# Reshaping a nanobody interface against a DUF1858 protein

The target is a DUF1858 domain-containing protein from Tissierellia, possibly a single domain of it. The binder, a nanobody, sits on a largely helical site where methionines and other hydrophobic side chains are bordered by charged residues and a loop.

Target sequence: MKLEKSTKIGELVEKYPEVKNFLKTLSPEYSNLDNPELFAMMKDIATLEMVAIKGGFEFDELKEKLENFINA

Starting nanobody: QVQLQESGGGLVQPGGSLRLSCAASGFTVGDYDMSWVRQAPGEGREWVSYILKVGDYPYYADSVKGRFTIARDNVKNTLYLLMDSLKSDDTAVYYCARIILFGQLSPGDPQPIVWGQGTQVTVSS

Modelled complex:
Amino acid sequence: MKLEKSTKIGELVEKYPEVKNFLKTLSPEYSNLDNPELFAMMKDIATLEMVAIKGGFEFDELKEKLENFINA
Amino acid sequence: QVQLQESGGGLVQPGGSLRLSCAASGFTVGDYDMSWVRQAPGEGREWVSYILKVGDYPYYADSVKGRFTIARDNVKNTLYLLMDSLKSDDTAVYYCARIILFGQLSPGDPQPIVWGQGTQVTVSS
């Protein structure tokens, strides 16, 4: 799938379930992604832009890390 | 202790306006992401609006975009939802929430979501 700033975390994880655990390896800011109530609420709100901001990444940096993981 | 208390709900006619307030205690509202969520009778919870602590970036569900505005007042430690052009399907109990999707929970503050008690909004013709 194409990763854009507007891509929702829910659609990314639905297609690539391992991404949730991968993100947790990138930053402690992502440690709550395993909470099912929180993720269910946020999966359609949280964009990759929001994920980058919260983890302290530039968007293109985060995009590259995700693409490398998905295509490995 | 961390608490949220909503107020400002009521009965309004279609096309009307309301301002909901969410008074926070035990934490500073500007230090967290905050959200409004609603639940209509017999329905699940539906997110309405979300505001990032960083830059006060607001997000809205498509069903309310252009009609609702989320705002916060760090002096009063209060989150607001300004609702304009209300429709009958906006009828619901509205909850505010403090959200820690991103970030680490602390032993003294272990809840990833803190909910308020809710305020009823009824839009009736």

Numbering is sequential along each chain and follows no antibody scheme. All structures and effects on binding described here are computed, not measured.

At the start, the nanobody's Y50, L52 and Y59 in CDR2 gather around target M50, while framework residues W47 and W115 cover target I45 and M41, respectively. In CDR3, L101 lies against target L33, L38 and M42, and F102 against target Y30, M50, V51 and K54. The neighbouring backbone hydrogen-bonds to target E29 and N32, and D33 in CDR1 forms a salt bridge with target K54.

## Trial 1: Q104V

Q104V is predicted to be neutral, so the starting design remains the running best. Valine rests on target P28 as glutamine does, suggesting that the amide contributes little at this CDR3 position.

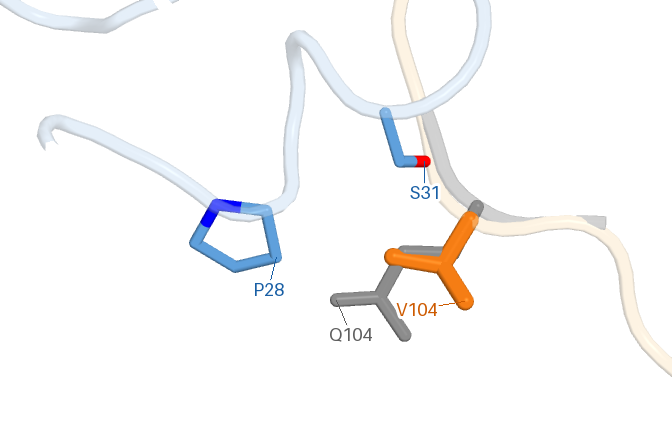
Q104V near target P28 and S31, with the old side chain gray, the new one orange and target residues blue. Here and below, any dashes link polar atoms that lie close in one sampled model; the description keeps to bonds found in a majority of the models.

## Trial 2: Y57K

Y57K scores above the starting design and is carried forward. This CDR2 tyrosine has no consistent partner, whereas lysine forms a salt bridge with target E49 and lies along target I53. Its charged tip and aliphatic stem plausibly suit a spot where an acid adjoins a hydrophobic side chain.

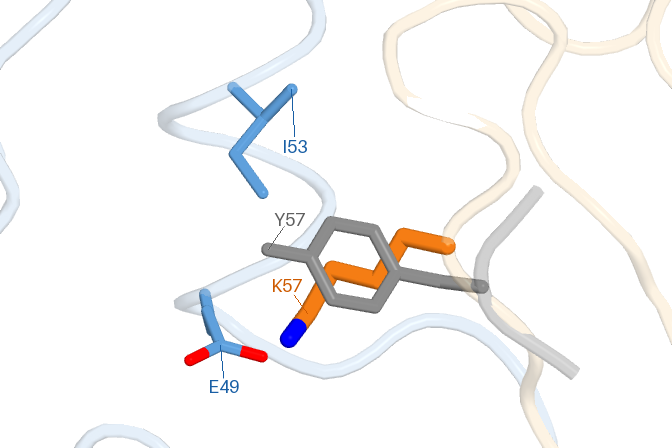
Y57K with target E49 and I53.

## Trial 3: F102Q and Q104V

Predicted affinity is lower with F102Q and Q104V. Glutamine at 102 touches target E29 and K54 but gives up the ring's contacts with Y30, M42, M50 and V51. Binder G103 also loses its main-chain pairing with target E29. Since Q104V alone is neutral in the starting design, the likelier cause is putting an amide against a hydrophobic surface.

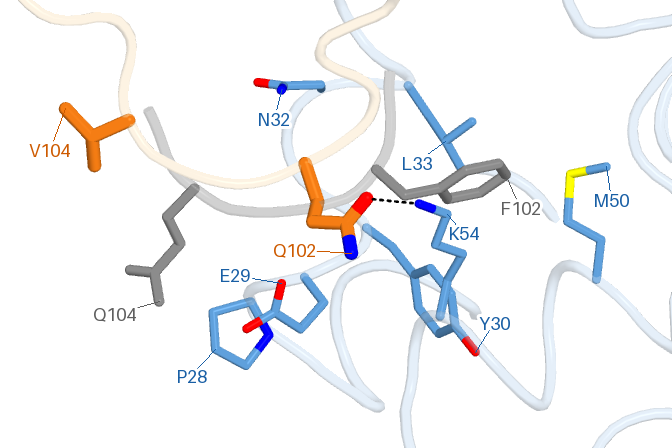
F102Q and Q104V among target residues including P28, E29, Y30, M50 and K54.

## Trial 4: L101W

L101W scores level with the running best and is not kept. Tryptophan retains leucine's contacts with target L38 and M42, adds L33 and A46, and hydrogen-bonds to the target backbone at N32 and L33. A large ring evidently fits in the model, though the contacts do not explain why it brings no gain.

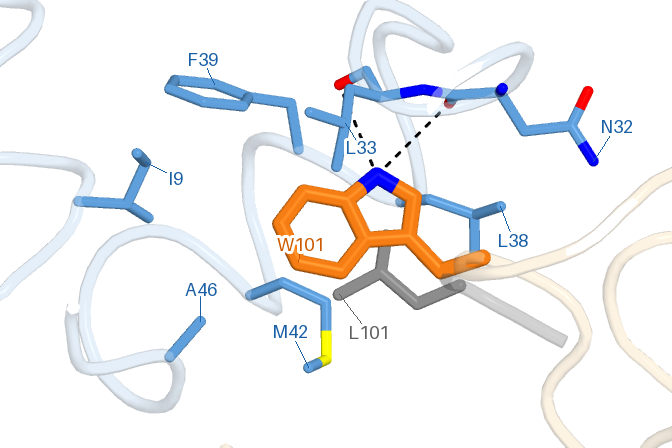
L101W amid target residues including N32, L33, L38, M42 and A46.

## Trial 5: P112L

With P112L, predicted affinity is essentially unchanged, and proline stays. Both side chains meet target L38 from this CDR3 position, so leucine appears to trade one hydrophobic contact for its equivalent.

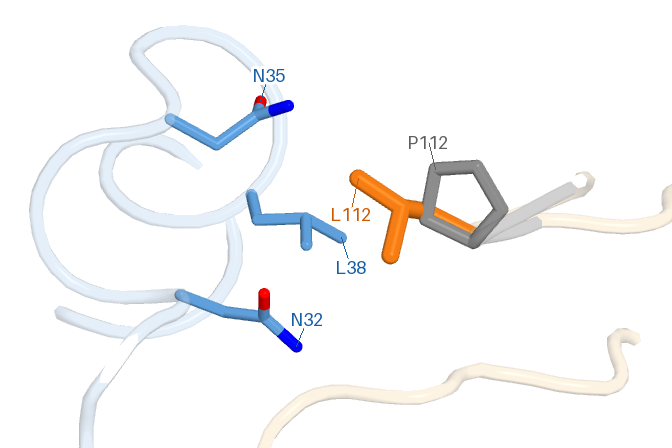
P112L beside target N32, N35 and L38.

## Trial 6: L101A

The L101A substitution is predicted to be neutral and is set aside. Alanine still reaches target M42 but not L38, and binder F102 slips away from target M50 and V51. That so short a side chain is tolerated suggests leucine contributes only modestly here.

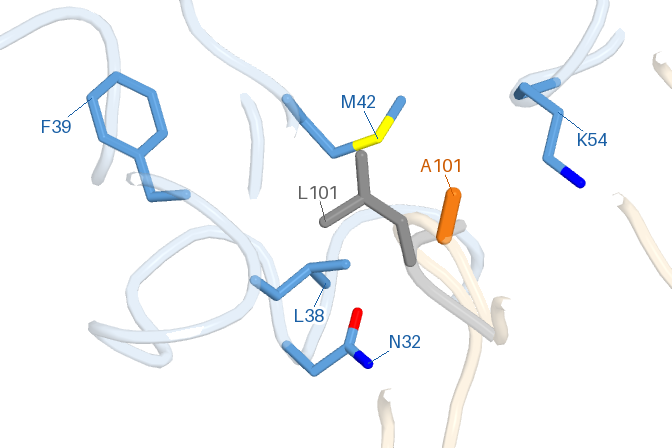
L101A with target N32, L38, F39, M42 and K54.

## Trial 7: V54I and Q104T

Together, V54I and Q104T score about the same as the running best, which stands. Neither valine nor isoleucine at binder position 54 holds a target contact in this comparison. Threonine at 104 only grazes target P28 and S31, much as glutamine grazes P28, so both changes look peripheral.

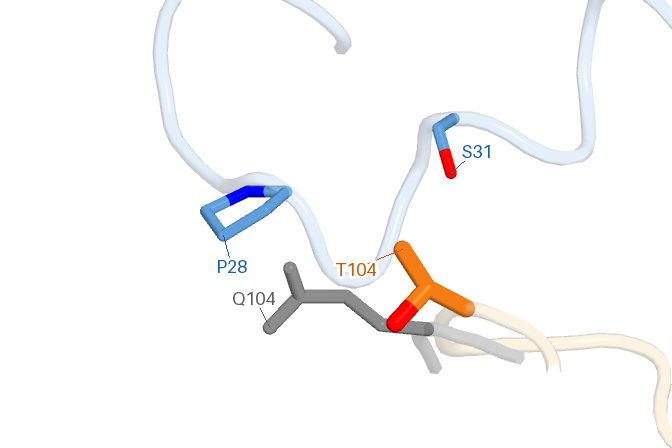
Q104T near target P28 and S31.

## Trial 8: K57Y and P110S

K57Y with P110S is predicted to be deleterious. Restoring tyrosine removes the salt bridge to target E49 and the contact with I53, while binder position 110 stays off the target with either residue. The reversion mirrors trial 2 and probably explains the loss, although serine could also alter the CDR3 conformation.

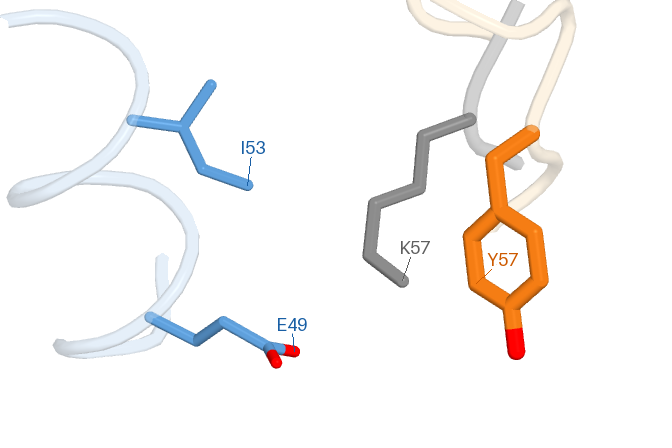
K57Y with target E49 and I53.

## Trial 9: I100W and Q104W

The pair I100W and Q104W scores below the running best. Binder position 100 keeps its backbone hydrogen bond to target N32, and W104 sits more fully on target P28, but binder G103 loses a hydrogen bond to target E29. The added bulk may disturb the seating of CDR3; neither substitution can be singled out.

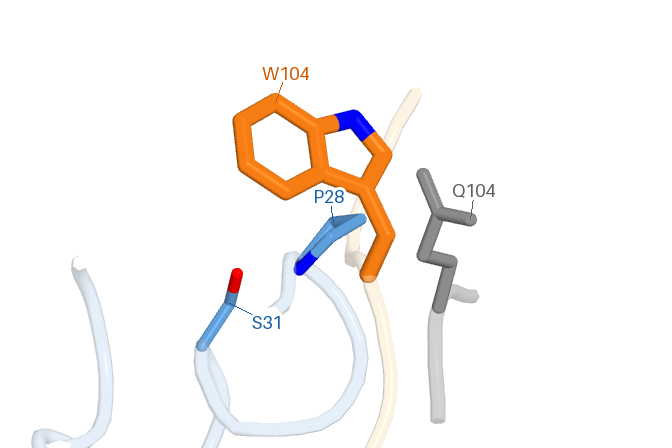
Q104W beside target P28 and S31.

## Trial 10: F102Y

F102Y lowers predicted affinity. The ring keeps target Y30, V51 and K54 but exchanges M42 and M50 for E29 and L33. A hydroxyl is costly to bury without a hydrogen-bond partner, and together with the glutamine result this suggests that position 102 prefers a nonpolar side chain.

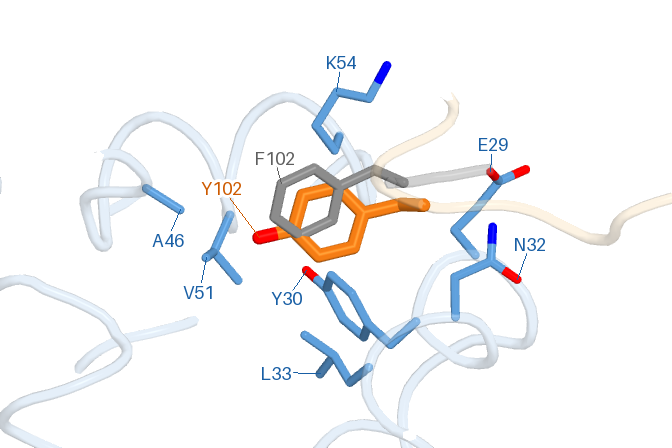
F102Y among target residues including E29, Y30, L33, V51 and K54.

## Trial 11: P112I

P112I makes no appreciable difference to predicted affinity and is not retained. Isoleucine touches target L38 just as proline and leucine do, so the exact shape of this aliphatic side chain seems unimportant.

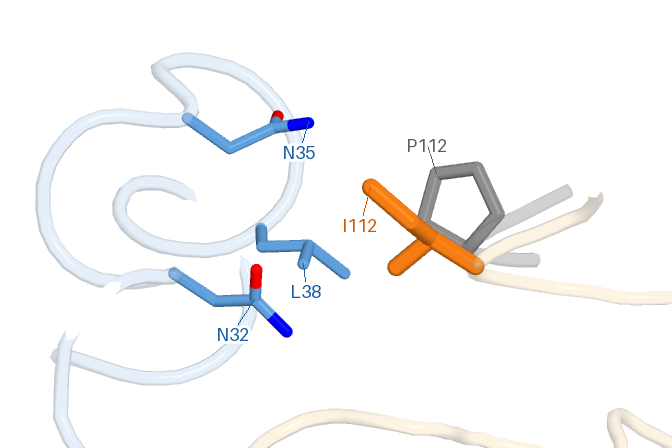
P112I beside target N32, N35 and L38.

## Trial 12: L52Q

L52Q is predicted to be deleterious. Leucine spans target M50 and I53, whereas glutamine keeps only M50. The salt bridge from binder D33 to target K54 also disappears, as does the contact of binder K57 with target I53. A hydrophobic residue here may both cover the helix and steady its neighbours.

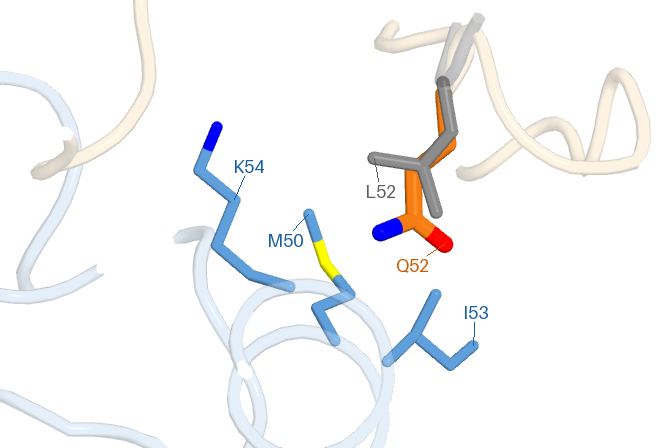
L52Q with target M50, I53 and K54.

## Trial 13: G55R and L101F

Predicted affinity is higher with G55R and L101F, and both enter the running best. Phenylalanine keeps target L38 and M42 and extends to L33 and F39, while arginine, like the glycine it replaces, finds no lasting partner. Fuller hydrophobic coverage is an attractive explanation, but neither substitution is tested alone, and the neutral tryptophan shows that more contact at 101 need not help.

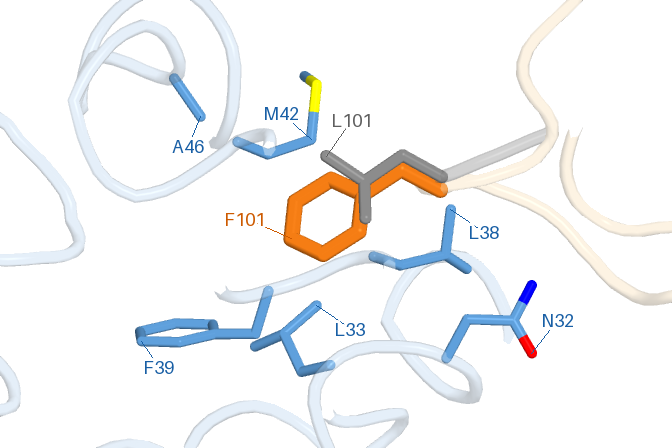
L101F amid target residues including L33, L38, F39 and M42.

## Trial 14: K53D

K53D is predicted to be beneficial and is carried forward. The binder's lysine only brushes target K54, a like charge, whereas aspartate forms a salt bridge with it. Better charge complementarity probably drives the gain, even though binder K57 loses its bridge to target E49 and binder G103 loses a hydrogen bond to target E29.

CDR3 also sits differently in this model. Binder F101 now faces target M50, V51 and K54, and binder F102 takes over target L33, L38 and F39, so the rings have roughly traded places.

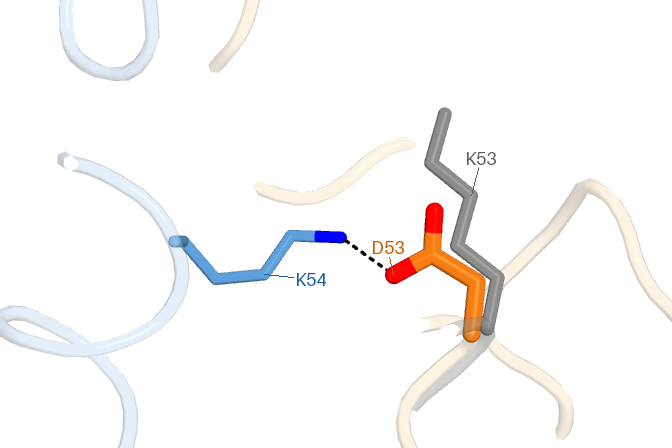
K53D next to target K54.

## Trial 15: D53K and F101L

The double reversion, D53K and F101L, scores far below the running best. The salt bridge from position 53 to target K54 gives way to neighbouring positive charges. Leucine at 101 keeps target M42 but loses A46, M50, V51 and K54. Trial 14 implicates the charge reversal, and the lost packing may add to it.

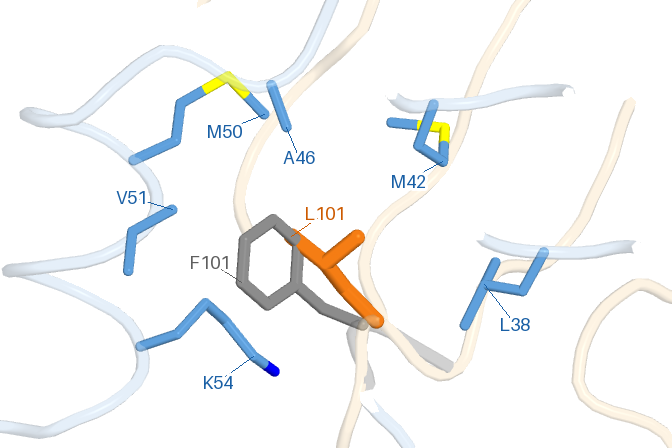
F101L with target L38, M42, A46, M50, V51 and K54.

## Trial 16: L52F and F101Q

With L52F and F101Q, predicted affinity is much lower. Phenylalanine at 52 meets target M50, I53 and K54, as leucine does, but glutamine at 101 retains only target M42. The contacts point toward lost hydrophobic coverage at 101, although a cost from the larger residue at 52 cannot be excluded.

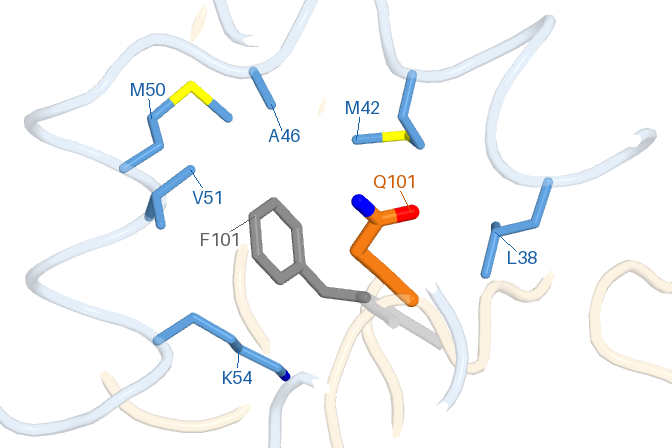
F101Q with target L38, M42, A46, M50, V51 and K54.

## The final design: K53D, G55R, Y57K and L101F

The overall best is the design from trial 14. It scores far above the start, and its interface is predicted with confidence.

Final nanobody: QVQLQESGGGLVQPGGSLRLSCAASGFTVGDYDMSWVRQAPGEGREWVSYILDVRDKPYYADSVKGRFTIARDNVKNTLYLLMDSLKSDDTAVYYCARIIFFGQLSPGDPQPIVWGQGTQVTVSS

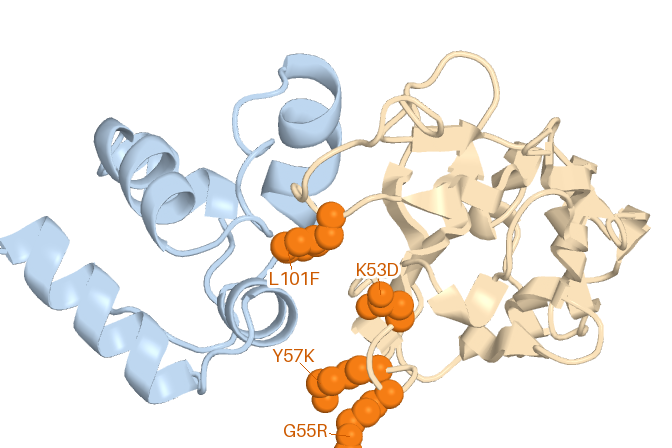
The whole final complex, with the target pale blue, the binder pale orange and side chains that differ from the start as orange spheres.

## What this target wants from a binder

The predictions favor a hydrophobic centre, with binder F101 and F102 together covering the surface around target L38, M42, M50 and V51, and the adjoining CDR3 backbone hydrogen-bonded to target E29, S31 and N32. They also favor a hydrophobic residue such as leucine at binder position 52, over target M50 and I53. Binder W47, Y50, I99, I113 and W115 extend the coverage around target M41, M42 and I45, though no trial varies them.

At the rim, the models favor acidic side chains facing target K54, supplied by binder D33 and D53. Lysine is preferred to tyrosine at binder position 57, although in the final model it keeps only its contact with target I53, and binder Y59 hydrogen-bonds to target E49.

Binder position 112 tolerates leucine or isoleucine, and 104 valine or threonine, without predicted gain. The predictions argue against polar replacements at binder positions 52 and 102, and against a positive charge beside target K54. Glutamine at 101 and tryptophans at 100 and 104 also look unfavorable, though that evidence comes only from paired substitutions.